# Nanobody replacements against a peptidyl-prolyl cis-trans isomerase

The starting design was a 121-residue nanobody modeled against a peptidyl-prolyl cis-trans isomerase. All structures and binding effects here were computed, and none was tested experimentally.

Target: MVVISTSKGDIHIQLDTENTPVTAENFLNYVREGFYDNTIFHRVIAGFMIQGGGLNSDMEQKPTQSPIQNEAKSGKQNKRGTIAMARTMDPHSATAQFFINVADNGFLNYSGDNMQGFGYCVFGEVVEGMDVVDAIAKVKTGQSHGHADVPAEEVSILAVKEV

Starting nanobody: QVQLVESGGGSVQAGGSLRLSCAASGYTVSNQETAWFRQAPGKGDERVAVIIAAAGIINYADSVKGRFTISQDNAKNTVYLQMNSLKPEDTALYYCASQGPFQTDGKYDNWGQGTQVTVSS

Predicted starting complex, target first:
Amino acid sequence: MVVISTSKGDIHIQLDTENTPVTAENFLNYVREGFYDNTIFHRVIAGFMIQGGGLNSDMEQKPTQSPIQNEAKSGKQNKRGTIAMARTMDPHSATAQFFINVADNGFLNYSGDNMQGFGYCVFGEVVEGMDVVDAIAKVKTGQSHGHADVPAEEVSILAVKEV
Amino acid sequence: QVQLVESGGGSVQAGGSLRLSCAASGYTVSNQETAWFRQAPGKGDERVAVIIAAAGIINYADSVKGRFTISQDNAKNTVYLQMNSLKPEDTALYYCASQGPFQTDGKYDNWGQGTQVTVSS
């Protein structure tokens, strides 16, 4: 169980250590290091998801550890309220960034061992604070520092704590 | 060898219409985010429309709402921009870009070369 404390309120996440043990432990290692403290939700799209945990308030990426294998094959589906790992086009490139689904996004699910079908690994679910997630998803956005869909007023991740 | 190739640009008088096409190869558009950008002379890039069809998401810049429509044909692997009620201010190089839905740097991976749209008064 972790609590993501944001400038918009707290989000409580139950981690899936059974189906996605590598991903859950990777996330917990970043949490225990304080890596997520004073990062932001830098990309939000109403009706889709909120994404954060990799950039500071200057929109600069924080240095990460080595990427992890993609566990989407054994993970749960990308339904509303699930938390999953962001990555590059390489299926095995996730490090620290995550997103929270605000809708059922089944097209993100594992469908095969190929670049288009690897999907995005769900590693937990929101158990309290989905209203906070929804509020974040609806903020006004614009372009900033070469990024699209950036909250016009910063949405901070103040801390992430294991409980 | 991902490629995005735009077509359909040209010259038109104010009030006219054009339809731009963004044909993709080397990947399938159905699960991607695709956007249309424009660059007017002396201005920075503006994202005028974006589609994430699998998520049911379509968004427009305020400058083009009600005049432009983005759409996607998965069978043709092509994204379109229908531009109606064109104004001289819409004169720009129009180009498409794509990314996976959760790129960690928030930047588009693939860019087309662009197609020129010129709107005369």

Numbering runs sequentially along each chain, without an antibody scheme. The binder's CDR3 loop placed Phe102 in a hydrophobic pocket lined by target Phe48, Met49, Ala86, Phe99, Leu108 and Tyr120. Its CDR2 loop covered target Phe48 and Phe107. Binder Glu33 and Arg47 formed salt bridges with target Arg43 and Asp149, respectively.

## The pocket and the aromatic patch

The first mutant changed phenylalanine 102 to histidine and tyrosine 108 to leucine, and appeared in the model to impair binding severely. No reliable bound arrangement emerged. Binder Tyr108 had only grazed target Ala148, so putting polar histidine in the greasy pocket was the likelier cause, though it was not isolated.

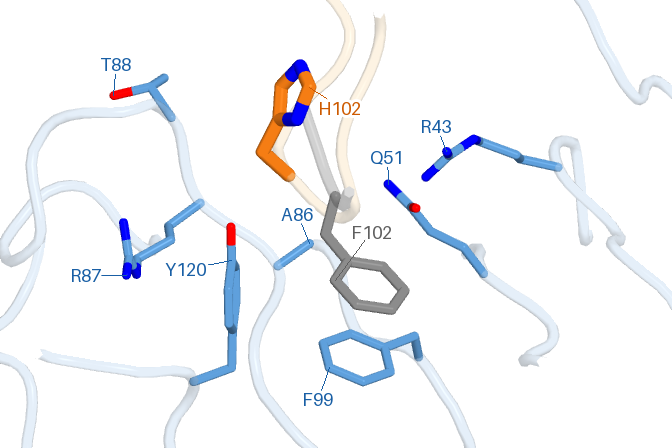
Phenylalanine 102 to histidine near target Arg43, Phe99 and Tyr120, with the old side chain gray, the new one orange and target residues blue. Here and below, any dashes link polar atoms that lie close in one sampled model; the text goes by what most predictions agree on, which may be fewer bonds.

Next came alanine 54 to proline in CDR2, which hurt predicted binding. Proline kept the contact with target Phe107, but binder Phe102 lost its touch on target Ala86 and its backbone hydrogen bond with Arg87. The rigid ring may have shifted how the binder sat.

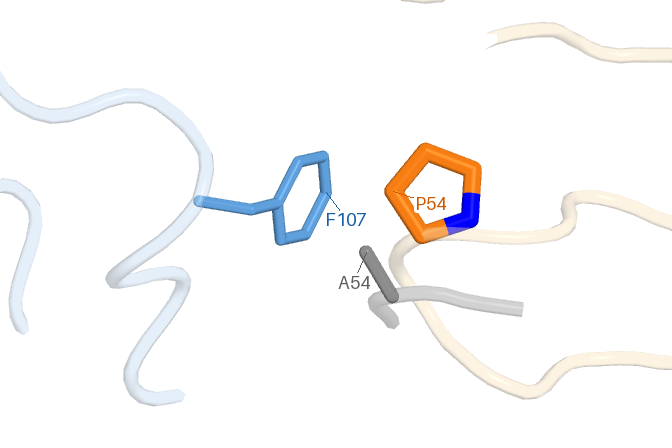
Alanine 54 to proline beside target Phe107.

The mutant with isoleucine 57 to leucine and glycine 100 to arginine showed reduced predicted binding. Leucine kept target Gly47 and Phe48 but lost Ile45. Arginine reached target Met89 and hydrogen-bonded to the Met115 backbone, yet these additions brought no net benefit.

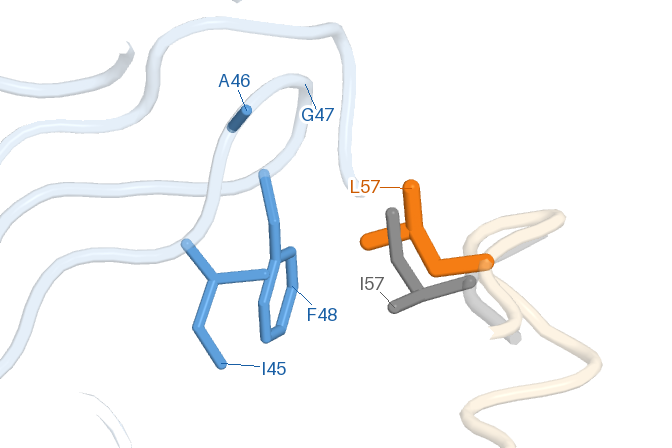
Isoleucine 57 to leucine near target Ile45, Gly47 and Phe48.

With phenylalanine 102 to tyrosine and threonine 104 to proline, the binder was predicted to be looser than the best design so far. Tyrosine retained only target Leu108 and Tyr120, suggesting that its hydroxyl suited the pocket poorly. Proline traded a backbone hydrogen bond to target Gln61 for one to His42 and left Ala86, so either replacement could have contributed.

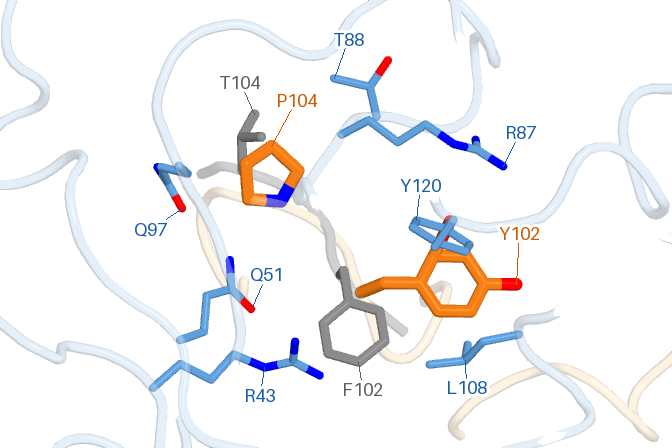
Phenylalanine 102 to tyrosine and threonine 104 to proline near target Arg87, Gln97, Leu108 and Tyr120.

Phenylalanine 102 to valine, modeled with glycine 106 to leucine, appeared to enhance binding. Valine kept the pocket contacts and added target Gln51, while leucine rested against His147, which glycine had only brushed. Binder Thr104 also gained a backbone hydrogen bond with target Arg87. A compact hydrophobe may have let the loop settle better, although the credit could not be divided. Both replacements were carried forward.

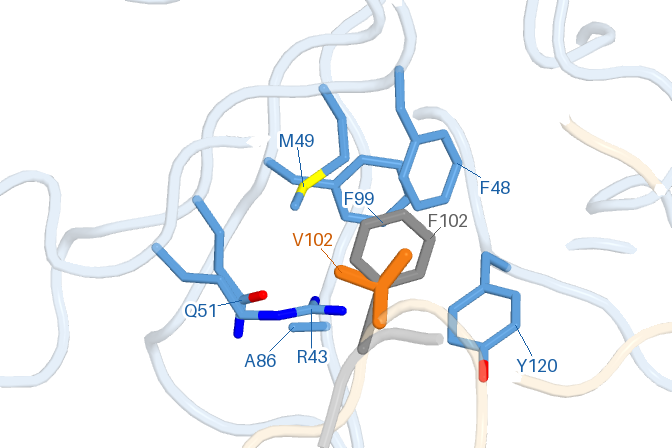
Phenylalanine 102 to valine among target Phe48, Met49, Gln51 and Phe99.

## Around the target's Arg87 loop

Tyrosine 27 to lysine, together with glycine 100 to lysine, left predicted binding about the same. Position 27 in CDR1 still only skimmed target Gln116. Lys100 met target Met89 but brought positive charge near Arg87, which may have offset the new contact.

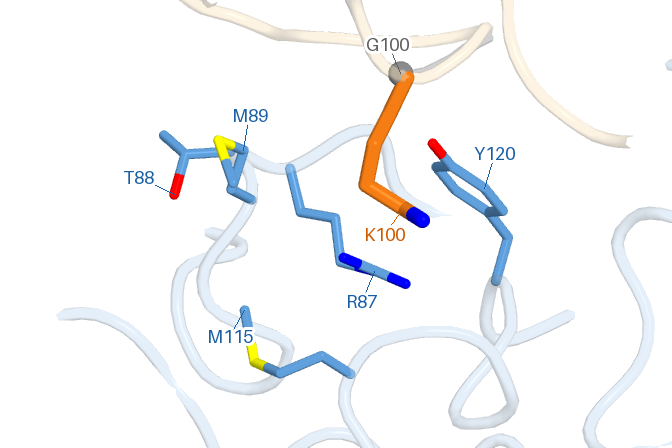
Glycine 100 to lysine near target Arg87 and Met89.

The threonine 104 to serine mutant showed improved predicted binding and became the best design so far. Serine kept target Ala86, Arg87 and Gln97, and its backbone hydrogen-bonded to Gln97 instead of Gln61. Binder Asp105 now touched target Thr88. Removing threonine's branching methyl may have eased the fit against this loop.

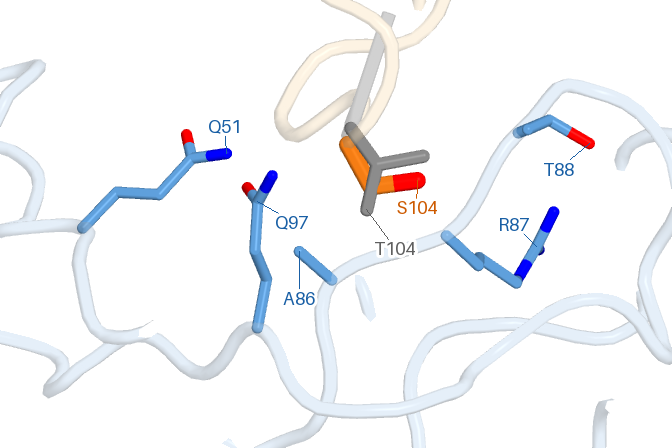
Threonine 104 to serine near target Ala86, Arg87 and Gln97.

Alanine 54 to leucine with aspartate 105 to tyrosine gave a binder expected to be looser. Leucine reached nothing beyond target Phe107, which alanine already touched, and tyrosine made only glancing contact with Thr88 and Gln61. Binder Thr28 lost its backbone hydrogen bond to target Gln116. Neither larger side chain found a new partner to rest against.

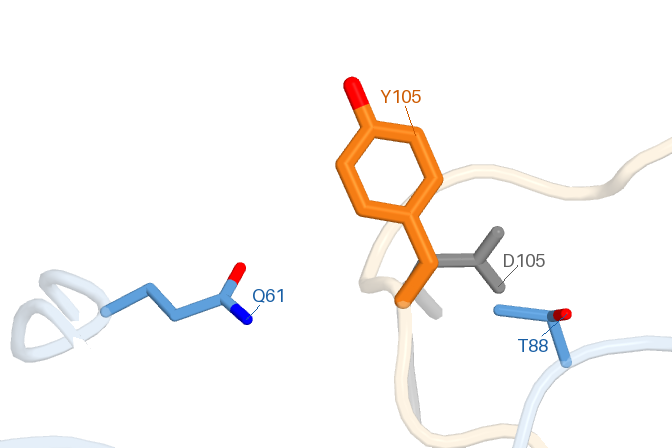
Aspartate 105 to tyrosine near target Gln61 and Thr88.

Glutamine 103 to serine appeared to leave modeled binding essentially unaffected. The hydrogen bond to target Gln51 came from the binder's backbone and survived, which probably explained the tolerance.

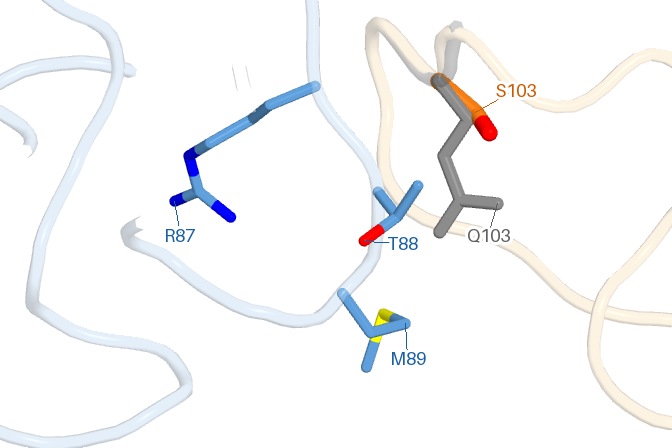
Glutamine 103 to serine near target Arg87, Thr88 and Met89.

The next pair, glutamine 99 to arginine and aspartate 105 to leucine, made little difference to predicted binding. Leucine preserved the contact with target Thr88, suggesting that it needed no negative charge. Arginine sat near the like-charged target Arg43 and binder Val102 lost target Met49, without an evident net cost.

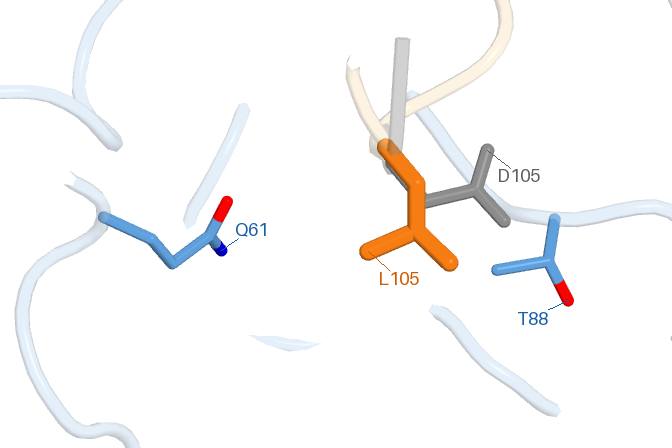
Aspartate 105 to leucine near target Gln61 and Thr88.

## The rim and the CDR3 flanks

The aspartate 109 to isoleucine mutant showed roughly unchanged predicted binding. Both side chains lay against target Met89, so extra hydrophobicity brought no evident benefit. Binder Thr28 and Asn31 lost hydrogen bonds to target Gln116, while Asn31 picked up Phe107.

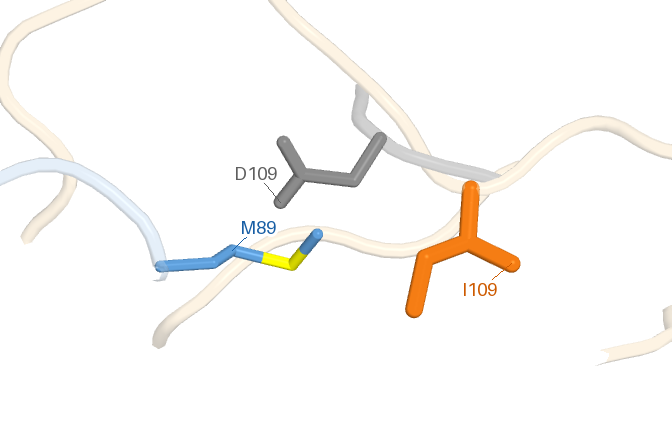
Aspartate 109 to isoleucine beside target Met89.

With alanine 54 to isoleucine, the binder was predicted to be far looser. Isoleucine still touched target Phe107, but neighboring binder Ala55 lost target Phe48. Together with the proline and leucine mutants, this suggested little room for anything larger than alanine, though the contacts did not explain the size of the drop.

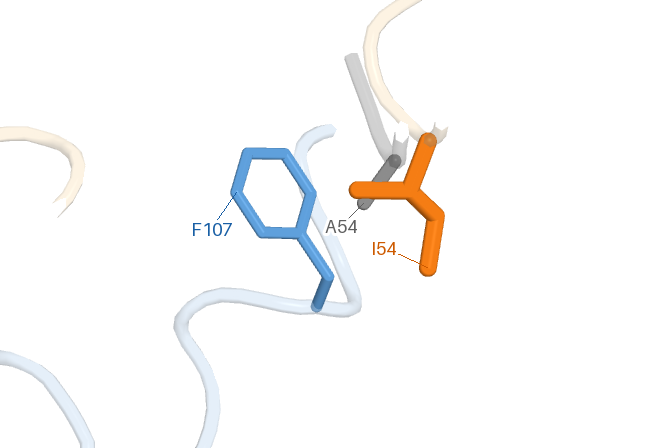
Alanine 54 to isoleucine beside target Phe107.

Proline 101 to valine, modeled with serine 104 to asparagine, appeared to impair binding. Asparagine added hydrogen bonds to the backbone of target Ala86, Thr88 and Ser93. However, valine lost target Leu108, and CDR1 lost hydrogen bonds to Gln116. Proline's ring may have helped shape CDR3, but its role was not isolated.

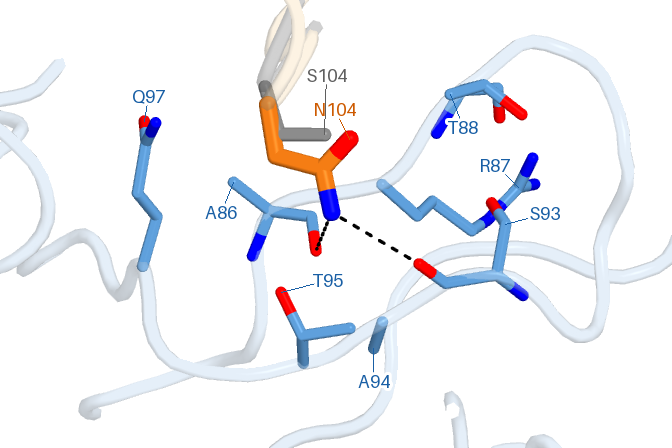
Serine 104 to asparagine near target Ala86, Thr88, Ser93 and Gln97.

Glutamine 32 to alanine in CDR1 hurt predicted binding. Its faint contact with target Gln116 disappeared, as did binder Asn31's hydrogen bonds to that residue. Those bonds had also vanished in the Ile109 mutant without a penalty, so the contacts left this result unexplained.

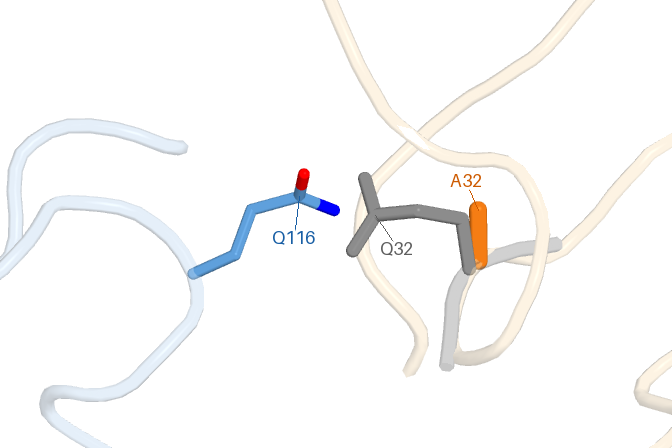
Glutamine 32 to alanine near target Gln116.

The mutant with glycine 100 to leucine and serine 104 to lysine showed improved predicted binding, and both replacements were kept. Where glycine had only brushed target Tyr120, leucine covered Thr88 and Met89, without the charge of arginine or lysine. Lys104 preserved serine's backbone hydrogen bonds and extended to target Thr88 and Ser93. The broader coverage apparently outweighed hydrogen bonds lost between CDR1 and target Gln116.

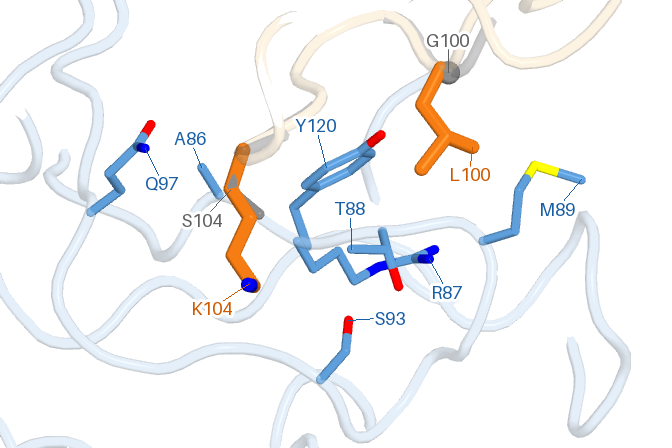
Serine 104 to lysine and glycine 100 to leucine near target Thr88, Met89 and Ser93.

Lysine 104 to serine with aspartate 105 to serine was predicted to be on par with the best design so far, which was retained. Ser104 gave up target Thr88 and Ser93 but kept the backbone bonds and added hydrogen bonds to Gln61 and Arg87. Position 105 remained peripheral. This hinted that Leu100 had supplied much of the preceding gain, though the change at 105 left some doubt.

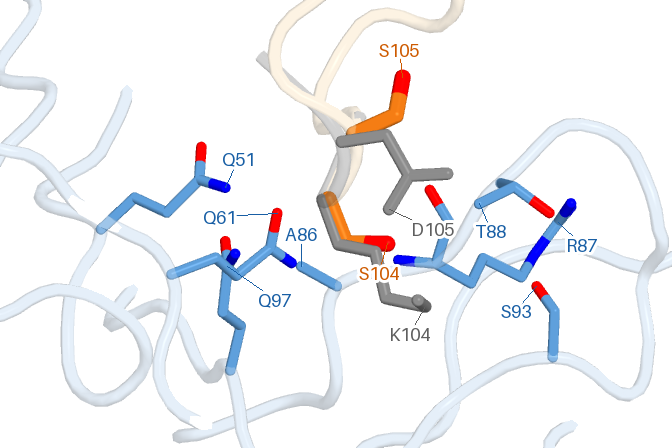
Lysine 104 to serine and aspartate 105 to serine near target Gln61, Arg87, Thr88 and Gln97.

## The complex as a whole

The best design overall carried Leu100, Val102, Lys104 and Leu106, all in CDR3. Its interface was modeled with confidence, and its predicted binding was far better than the starting design's.

Final nanobody: QVQLVESGGGSVQAGGSLRLSCAASGYTVSNQETAWFRQAPGKGDERVAVIIAAAGIINYADSVKGRFTISQDNAKNTVYLQMNSLKPEDTALYYCASQLPVQKDLKYDNWGQGTQVTVSS

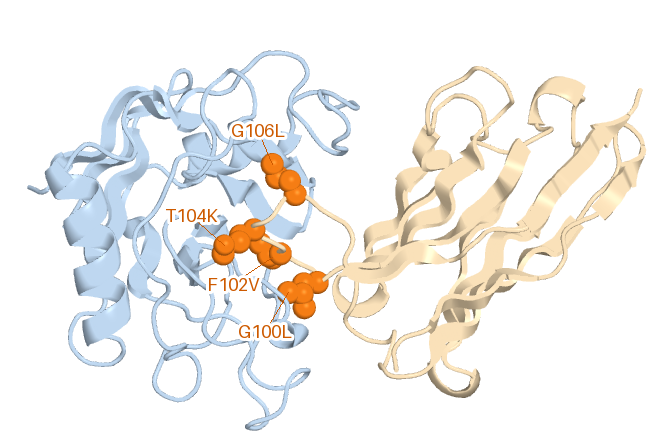
The final complex, with the target pale blue, the binder pale orange and side chains that differ from the start as orange spheres.

The predictions favored a compact hydrophobe at binder position 102, held in the target's pocket beside Pro101, with the CDR3 backbone bonded to target Arg43, Gln51, Arg87 and Gln97. They favored flanking leucines at 100, over target Thr88 and Met89, and at 106, against His42, Leu55 and His147, although each arrived with another replacement. Position 104 accepted serine or lysine, while 103, 105 and 109 were tolerant. The salt bridges from binder Glu33 and Arg47 persisted but were never varied.

Over the target's aromatic patch, the predictions favored a small alanine at binder position 54, with Ile57 retained nearby and Gln32 kept in CDR1. They argued against bulk or proline at 54 and, less firmly, polar rings at 102. Positive charge at 100 brought no predicted gain, and extra hydrogen bonds did not guarantee one.